User: This site on a MoaD family protein from Syntrophomonadaceae combines a hydrophobic sheet, a charged rim and a tail with exposed backbone. How can a nanobody cover the greasy part while satisfying the polar groups?

Target: MKVLFFATLRKVTGCTETEVHGPADLEGVLRELGARYGSAFKEKVFPDGQLSRDVMVMINGHAVEHLGGSKAVVNEDDTIAIFPRLAGG

Starting nanobody: QVQLQESGGGLVQAGGSLRLSCAASGSLLGLIAMGWYRQAPGKEREFVAAIFSGGETYYADSVKGRFTISRDNAKNTVYLQMNSLKPEDTAVYYCAVFLYRGGAKEYWGQGTQVTVSS

Predicted starting complex, target first:
């Protein structure tokens, strides 16, 4: 699945997009991204193993709050977009 | 290339209403979301509302129930209807467009000032 980073998250990850393969839910995707990008990513997006309220996550055009949050099902052809609530200034 | 033109800002009394518009020129192929951020003096630019390509809407808690985002697909235009305005809503409001087209792309307007007087 493809993961897109917008606004200030691009500085945290150092890229505009990446790919994740294998996980069946958003929690698994975020855990892999936390391993890739380290503590700055975890603190911003996935603090203490929970999806941060400081970001918005969308799967295939749908907000994850309507898909089960961190338990939202993901498929290999999905597009995941991550937006920060604070976009800098 | 996408260019964004905001309009509809101005001065309004507390409790009043304004409607912001953002017209996008160029192709929106690969659209992910259109939305609004705002920046008050001395603060970071913060999320207000978005409409996702699937039509779902999402709002910051501070504006939920008072603001409504909508989209006219025929005109590539997004609107922000702002009701029950408070002085705390005073900010420059920025339109943003997020899309995937040969990569993740983001576009920002130049902003429109909204001032809410008590």
């Amino acid at each position: 699945m493809k993961v897109l980073f917008f606004a200030t998250l691009r500085k945290v990850t150092g890229c505009t997009e990446t790919e994740v393969h294998g996980p069946a839910d958003l929690e698994g995707v975020l855990r892999e991204l936390g391993a890739r990008y380290g503590s700055a990513f975890k603190e911003k997006v996935f603090p203490d193993g929970q999806l941060s309220r400081d970001v918005m996550v969308m799967i295939n055009g749908h907000a994850v709050e309507h898909l089960g949050g961190s338990k939202a099902v993901v498929n290999e052809d999905d597009t995941i977009a991550i937006f920060p609530r604070l976009a800098g200034g | 290339q996408v260019q964004l033109q905001e309009s509809g800002g101005g001065l309004v009394q507390a409790g009043g209403s304004l409607r912001l518009s953002c017209a996008a020129s160029g192709s929106l192929l690969g659209l992910i979301a259109m939305g609004w951020y705002r920046q008050a003096p001395g603060k970071e630019r913060e999320f207000v509302a978005a409409i996702f390509s699937g039509g779902e809407t999402y709002y910051a808690d501070s504006v939920k129930g008072r603001f409504t985002i909508s989209r006219d697909n025929a005109k590539n235009t997004v609107y922000l209807q702002m009701n029950s305005l408070k002085p705390e809503d005073t900010a420059v409001y920025y339109c943003a467009v997020f899309l995937y087209r040969g990569g993740a792309k983001e576009y920002w307007g130049q902003g429109t000032q909204v001032t809410v007087s008590s």

Expert: Every structure and binding outcome here is a prediction from a modeled interface, not a measurement. Numbering is sequential along each chain, not by antibody convention.

Initially, binder I32 in CDR1, F52 in CDR2 and F98 in CDR3 together cover target F6, M58 and F83. Binder E106 forms a salt bridge with target R10, while the framework holds the target's tail.

User: What do I32W, F98S and A104S do to the binder?

Expert: Predicted affinity falls sharply. The original residues cover target L4, F6, M58 and F83, but this candidate cannot be placed reliably. Tryptophan may crowd the sheet while the serines remove hydrophobic surface.

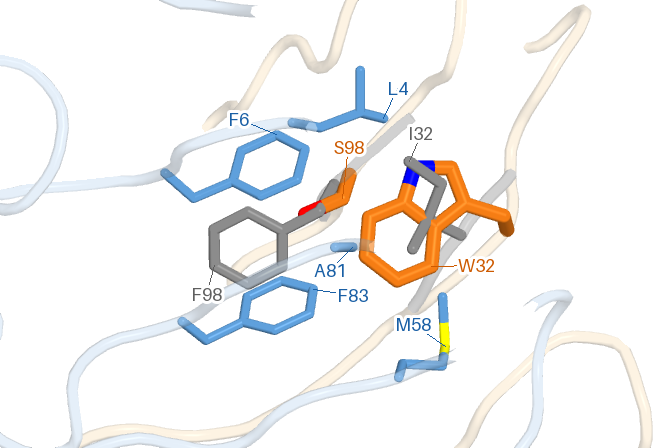
I32W and F98S overlaid on the starting pose near target F6, M58 and F83, with old side chains gray, new ones orange and target residues blue. Only one of the repeated predictions is pictured each time, with dashes for its possible hydrogen bonds; the text counts only contacts that most of the models share.

User: And I32L, E56D and G103H?

Expert: These are expected to enhance affinity, so this candidate becomes the parent, the base for substitutions until something beats it. L32 keeps target F6 and M58, while binder A33 takes over target F83. The shorter D56 loses hydrogen bonds to target H62 and H66 but retains A63's backbone, and binder G54 gains a backbone bond to target G61. H103 only grazes the target. No substitution can be credited alone.

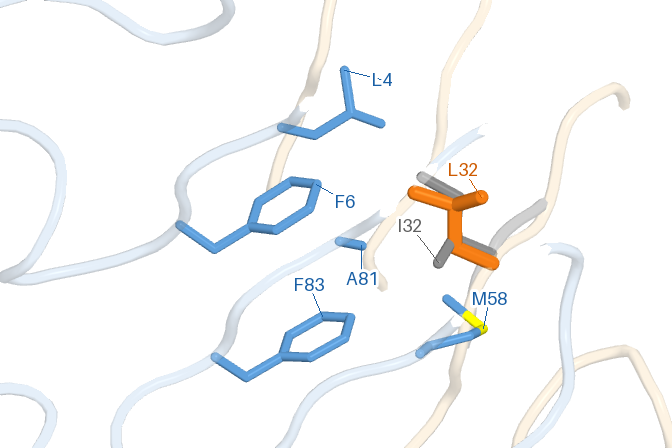
I32L beside target F6, M58 and F83.

User: What about G54D, L99T and K105R?

Expert: Predicted affinity drops steeply. D54 gives up glycine's bond to target G61 and replaces binder D56 at target A63's backbone, suggesting a disturbed CDR2 turn. Positions 99 and 105 remain peripheral.

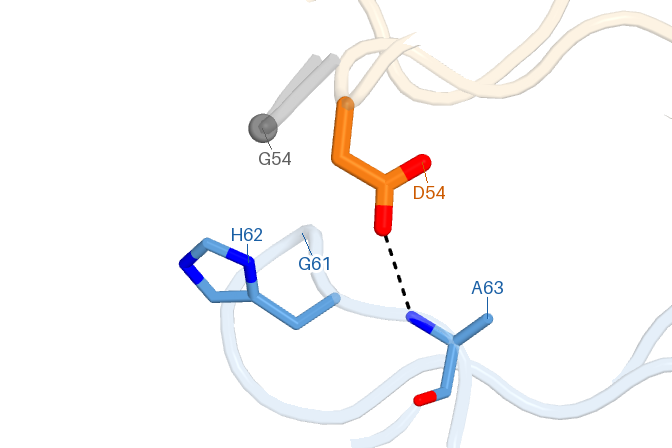
G54D beside target G61, H62 and A63.

User: F98L with A104T?

Expert: The pair is expected to reduce affinity greatly, and no dependable pose emerges. Leucine removes the ring against target F6 and F83, while branched threonine may crowd the spot where A104's backbone bonds to target R10 and E17.

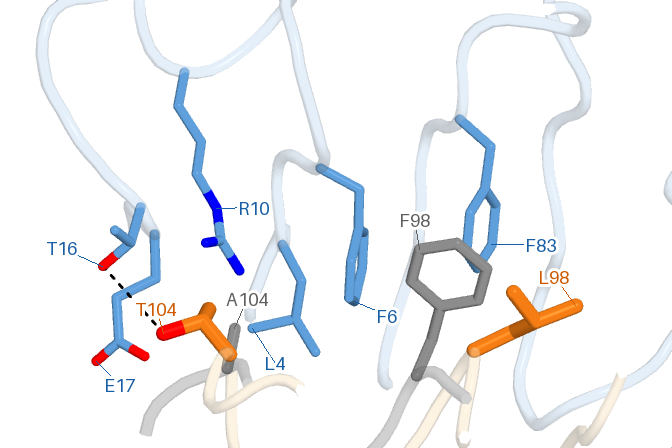
A104T and F98L near target F6, R10, E17 and F83.

User: How do L32I, A33L and D56E fare?

Expert: Predicted affinity falls a long way. Yet I32 adds target A81 and F83, L33 still meets target F83, and E56 adds target H62. The contacts do not explain the loss.

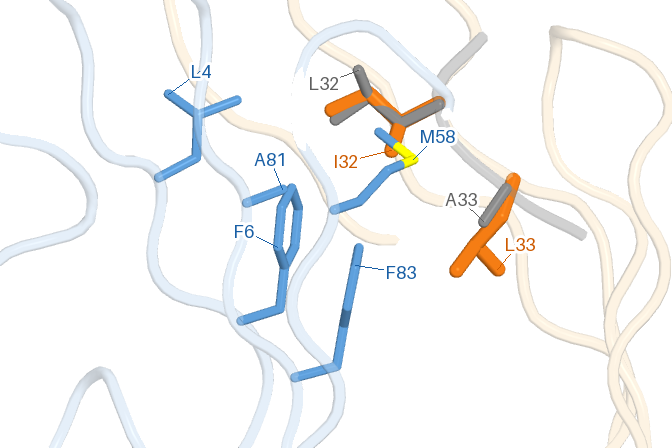
L32I and A33L near target M58, A81 and F83.

User: What follows from D56L, F98Y and Y100Q?

Expert: They are expected to reduce affinity severely, leaving no trustworthy pose. Leucine's side chain cannot hydrogen-bond to target A63, tyrosine brings a hydroxyl toward target F6 and F83, and glutamine offers target L4 less hydrophobic surface. Any of these could contribute.

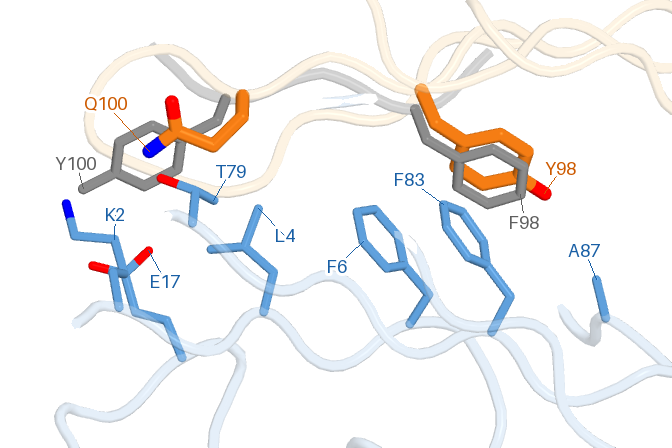
F98Y and Y100Q near target K2, L4, F6 and F83.

User: S53E with D56E?

Expert: A large fall in affinity is predicted. Position 53 loses its light touch on target M58 and G61, while E56 keeps the bond to target A63. An added charge without a partner may be costly, as may the longer acid at 56.

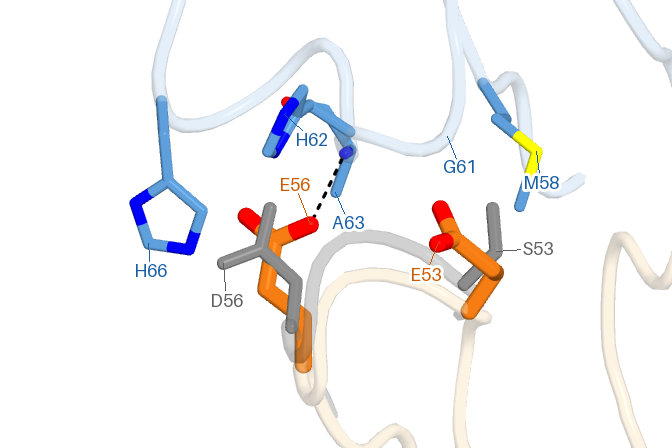
D56E and S53E near target G61, H62, A63 and H66.

User: And G54Y with Y100R?

Expert: Predicted affinity falls. Y54 rests against target G61 and H62 but loses glycine's backbone bond. R100 still covers target K2 and L4, although its positive charge now lies near that lysine and probably repels it.

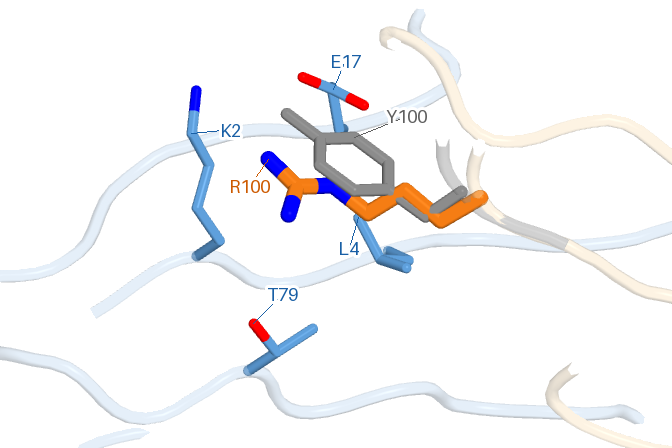
Y100R beside target K2, L4 and E17.

User: What do L32F and S53N do?

Expert: They are expected to reduce affinity substantially. F32 keeps target M58 but leaves F6 for L4, T79 and A81, so the ring may fit this part of the sheet less well than leucine. N53 merely brushes target G61.

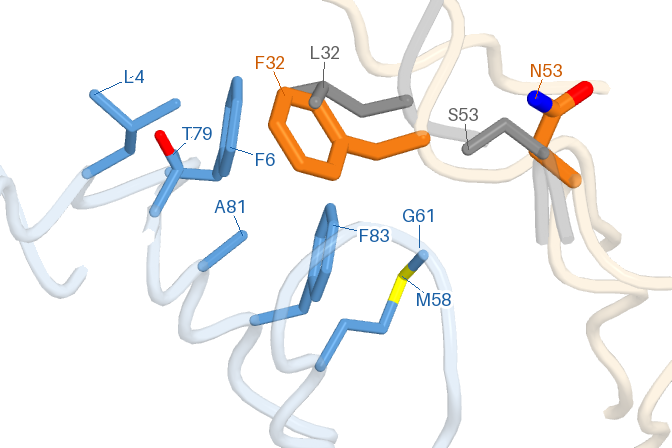
L32F and S53N near target L4, F6, M58 and G61.

User: How about Y58N and K105S?

Expert: Predicted affinity rises, and both substitutions enter the parent. In CDR2, N58 stays against target M56 and trades tyrosine's hydrogen bond to target E65 for one to R85. A compact amide may suit this charged rim. S105 remains marginal, while framework E44 gains contact with target L86 and G88. Each substitution's share is unknown.

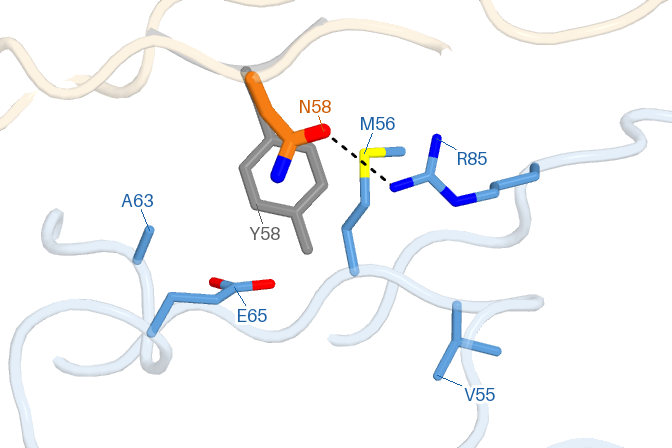
Y58N beside target M56, E65 and R85.

User: D56E with F98L?

Expert: Predicted affinity plunges, and the binding pose is uncertain. In the parent, D56 sits against target A63 and H66, and F98 against target F6 and F83. Lengthening the acid or removing the ring could spoil those fits.

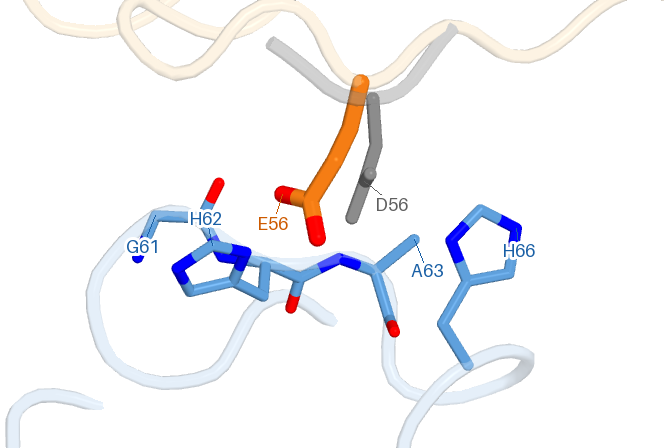
D56E overlaid on the parent's pose near target H62, A63 and H66.

User: What happens with F52T and L99F?

Expert: This candidate is expected to have far lower affinity. T52 keeps target M58 and bonds to G61's backbone but leaves A63. Binder L32 and A33 also lose target M58 and F83, respectively, suggesting that the ring at 52 supports neighboring packing. F99 hardly reaches target F6.

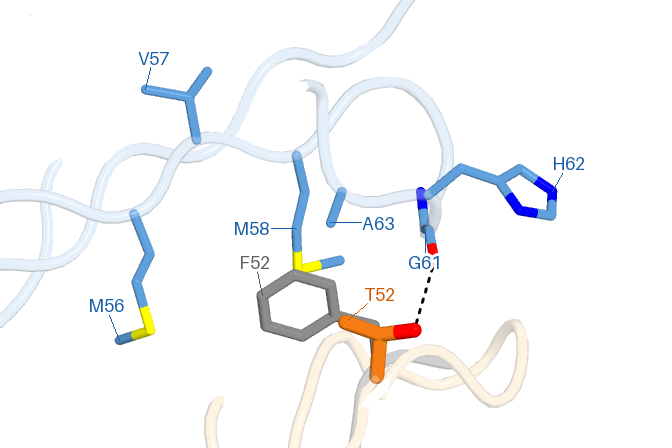
F52T beside target M58, G61 and A63.

User: And D56H, Y100S and S105I?

Expert: Predicted affinity falls heavily. H56 retains target H66 but loses the bond to A63, and little S100 no longer covers target K2 and L4. I105 stays peripheral. A new bond from binder G102's backbone to target K2 apparently cannot compensate.

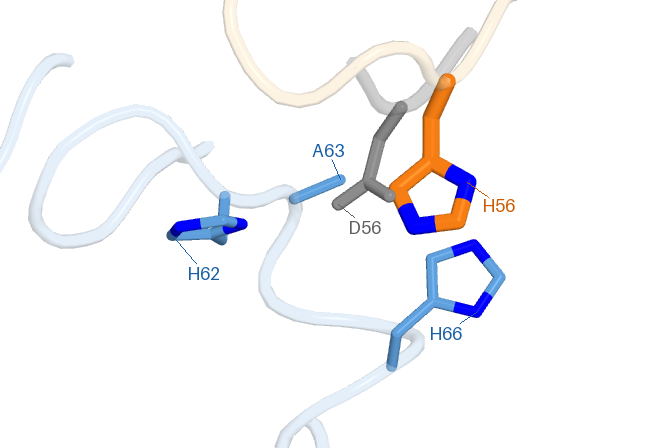
D56H beside target H62, A63 and H66.

User: What about L32I, Y100L and S105L?

Expert: Together they are expected to enhance affinity, giving a new parent. I32 keeps target M58 and shifts from F6 to L4. L100 preserves contact with target K2 and L4, so a ring seems unnecessary there, and L105 scarcely touches the target.

Elsewhere, binder F52 reaches target F83, binder H103 bonds to target E17, and binder A104 meets target T16. The gain may reflect this broader settling onto the sheet.

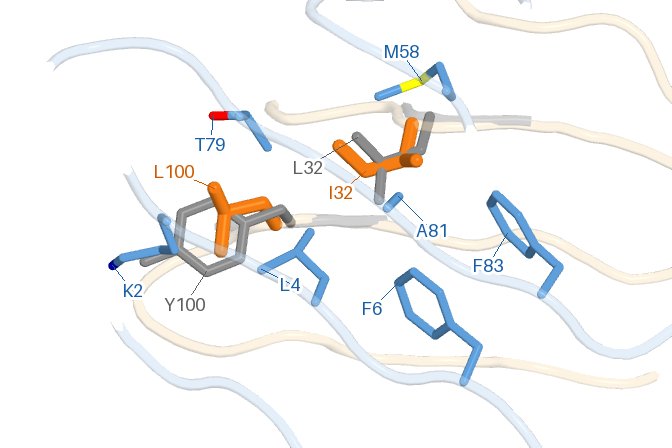
L32I and Y100L near target K2, L4, F6 and M58.

User: N58Y, F98R and L100F?

Expert: Predicted affinity falls drastically, with no reliable placement. The parent's N58 bonds to both target E65 and R85, which tyrosine may not reproduce. Arginine would put a charge against hydrophobic target F6 and F83. The effect of F100 cannot be separated.

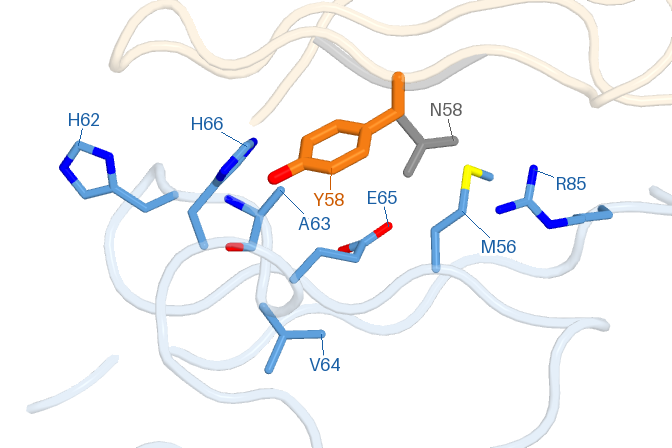
N58Y overlaid on the parent's pose near target M56, E65 and R85.

User: How do I32V, D56I and L99K fare?

Expert: They are expected to reduce affinity greatly, and the pose is unresolved. Valine may underfill the space over target L4 and M58, while isoleucine cannot replace aspartate's hydrogen bonds to target H62 and A63. K99 adds charge where leucine just skims target F6.

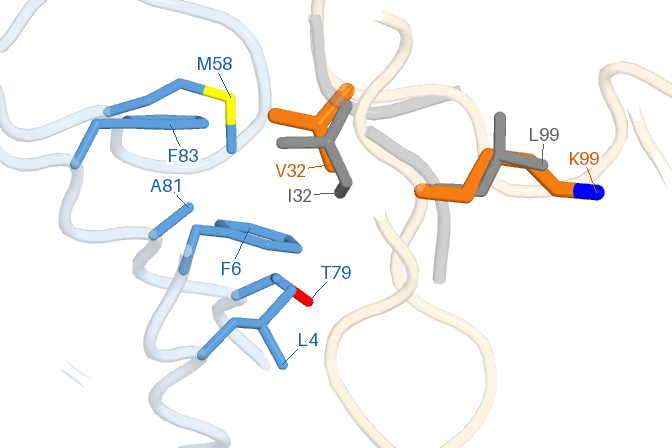
I32V and L99K overlaid on the parent's pose near target L4, F6 and M58.

User: F52I with L99V?

Expert: A steep fall in affinity is predicted. I52 holds target M58 and A63 but misses F83, so hydrophobicity without the ring's reach may be insufficient. V99 remains marginal, while neighboring binder L100 loses target K2.

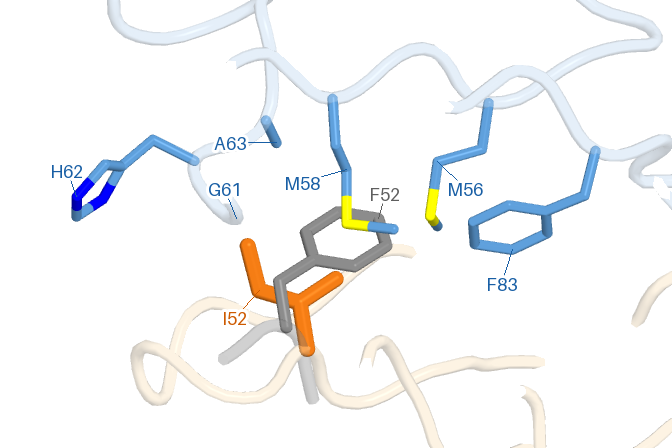
F52I beside target M58, A63 and F83.

User: What do L99G and H103G do?

Expert: Predicted affinity falls far below the parent's. G103 loses histidine's bond to target E17, and binder L100 comes away from target K2 and L4. Two more glycines may leave CDR3 too flexible to hold its shape.

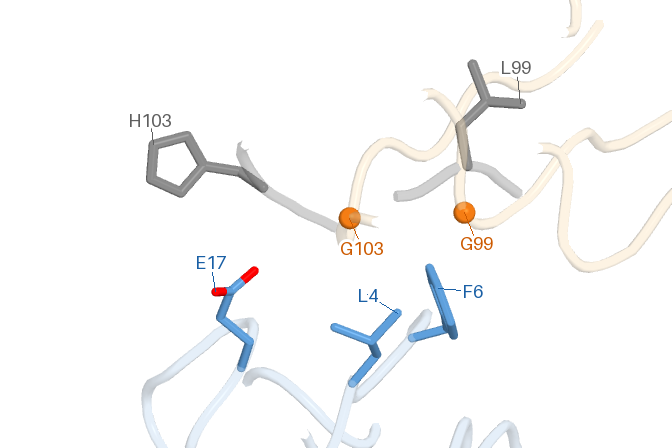
H103G and L99G near target L4, F6 and E17.

User: And G55S, L99I and L105F?

Expert: These are expected to reduce affinity sharply. All three positions have little target contact before or after. However, binder F52 loses target F83 and binder D56 loses its packing against target A63, suggesting an indirect effect through loop shape.

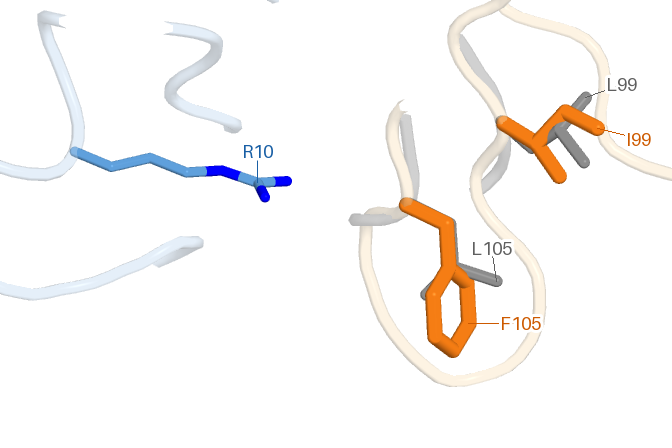
L105F and L99I with target R10.

User: Which design comes out best, and what does this target want?

Expert: The best is the parent formed by L32I, Y100L and S105L, with predicted affinity far above the start. It carries E56D, Y58N, Y100L, G103H and K105L overall, with position 32 back at isoleucine.

Final nanobody: QVQLQESGGGLVQAGGSLRLSCAASGSLLGLIAMGWYRQAPGKEREFVAAIFSGGDTNYADSVKGRFTISRDNAKNTVYLQMNSLKPEDTAVYYCAVFLLRGHALEYWGQGTQVTVSS

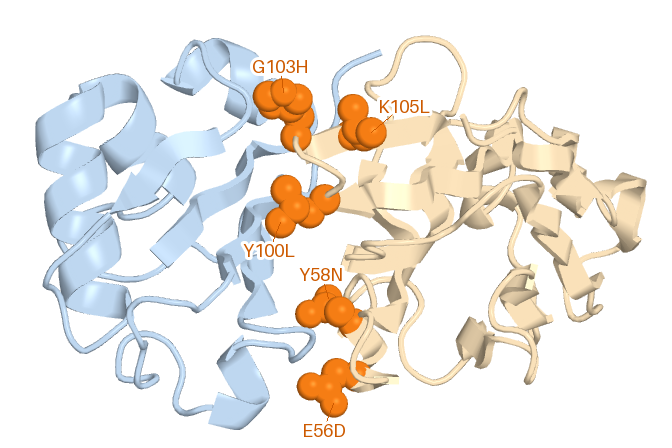
The final complex, with the target pale blue, the binder pale orange and side chains that differ from the start as orange spheres.

The predictions favor a hydrophobic center on the binder: isoleucine or leucine at 32 and phenylalanines at 52 and 98, covering target L4, F6, M58 and F83, flanked by L100 and small alanines at 33 and 104.

At the rim they favor polar partners: binder D56 for target H62 and A63, binder N58 for target E65 and R85, binder H103 for target E17, and binder E106 for target R10. Binder G54 bonds to target G61, while the unvaried framework residues Y37, Q39, R45 and F47 satisfy the tail's backbone.

They disfavor aromatic bulk at binder 32, a side chain at 54, longer or hydrophobic residues at 56, and positive charge near target K2. Every candidate replacing binder F98 lacks a reliable pose, and every one replacing binder L99 loses predicted affinity despite that residue's minimal contact. Because the substitutions come in groups, these preferences for individual positions remain inferences.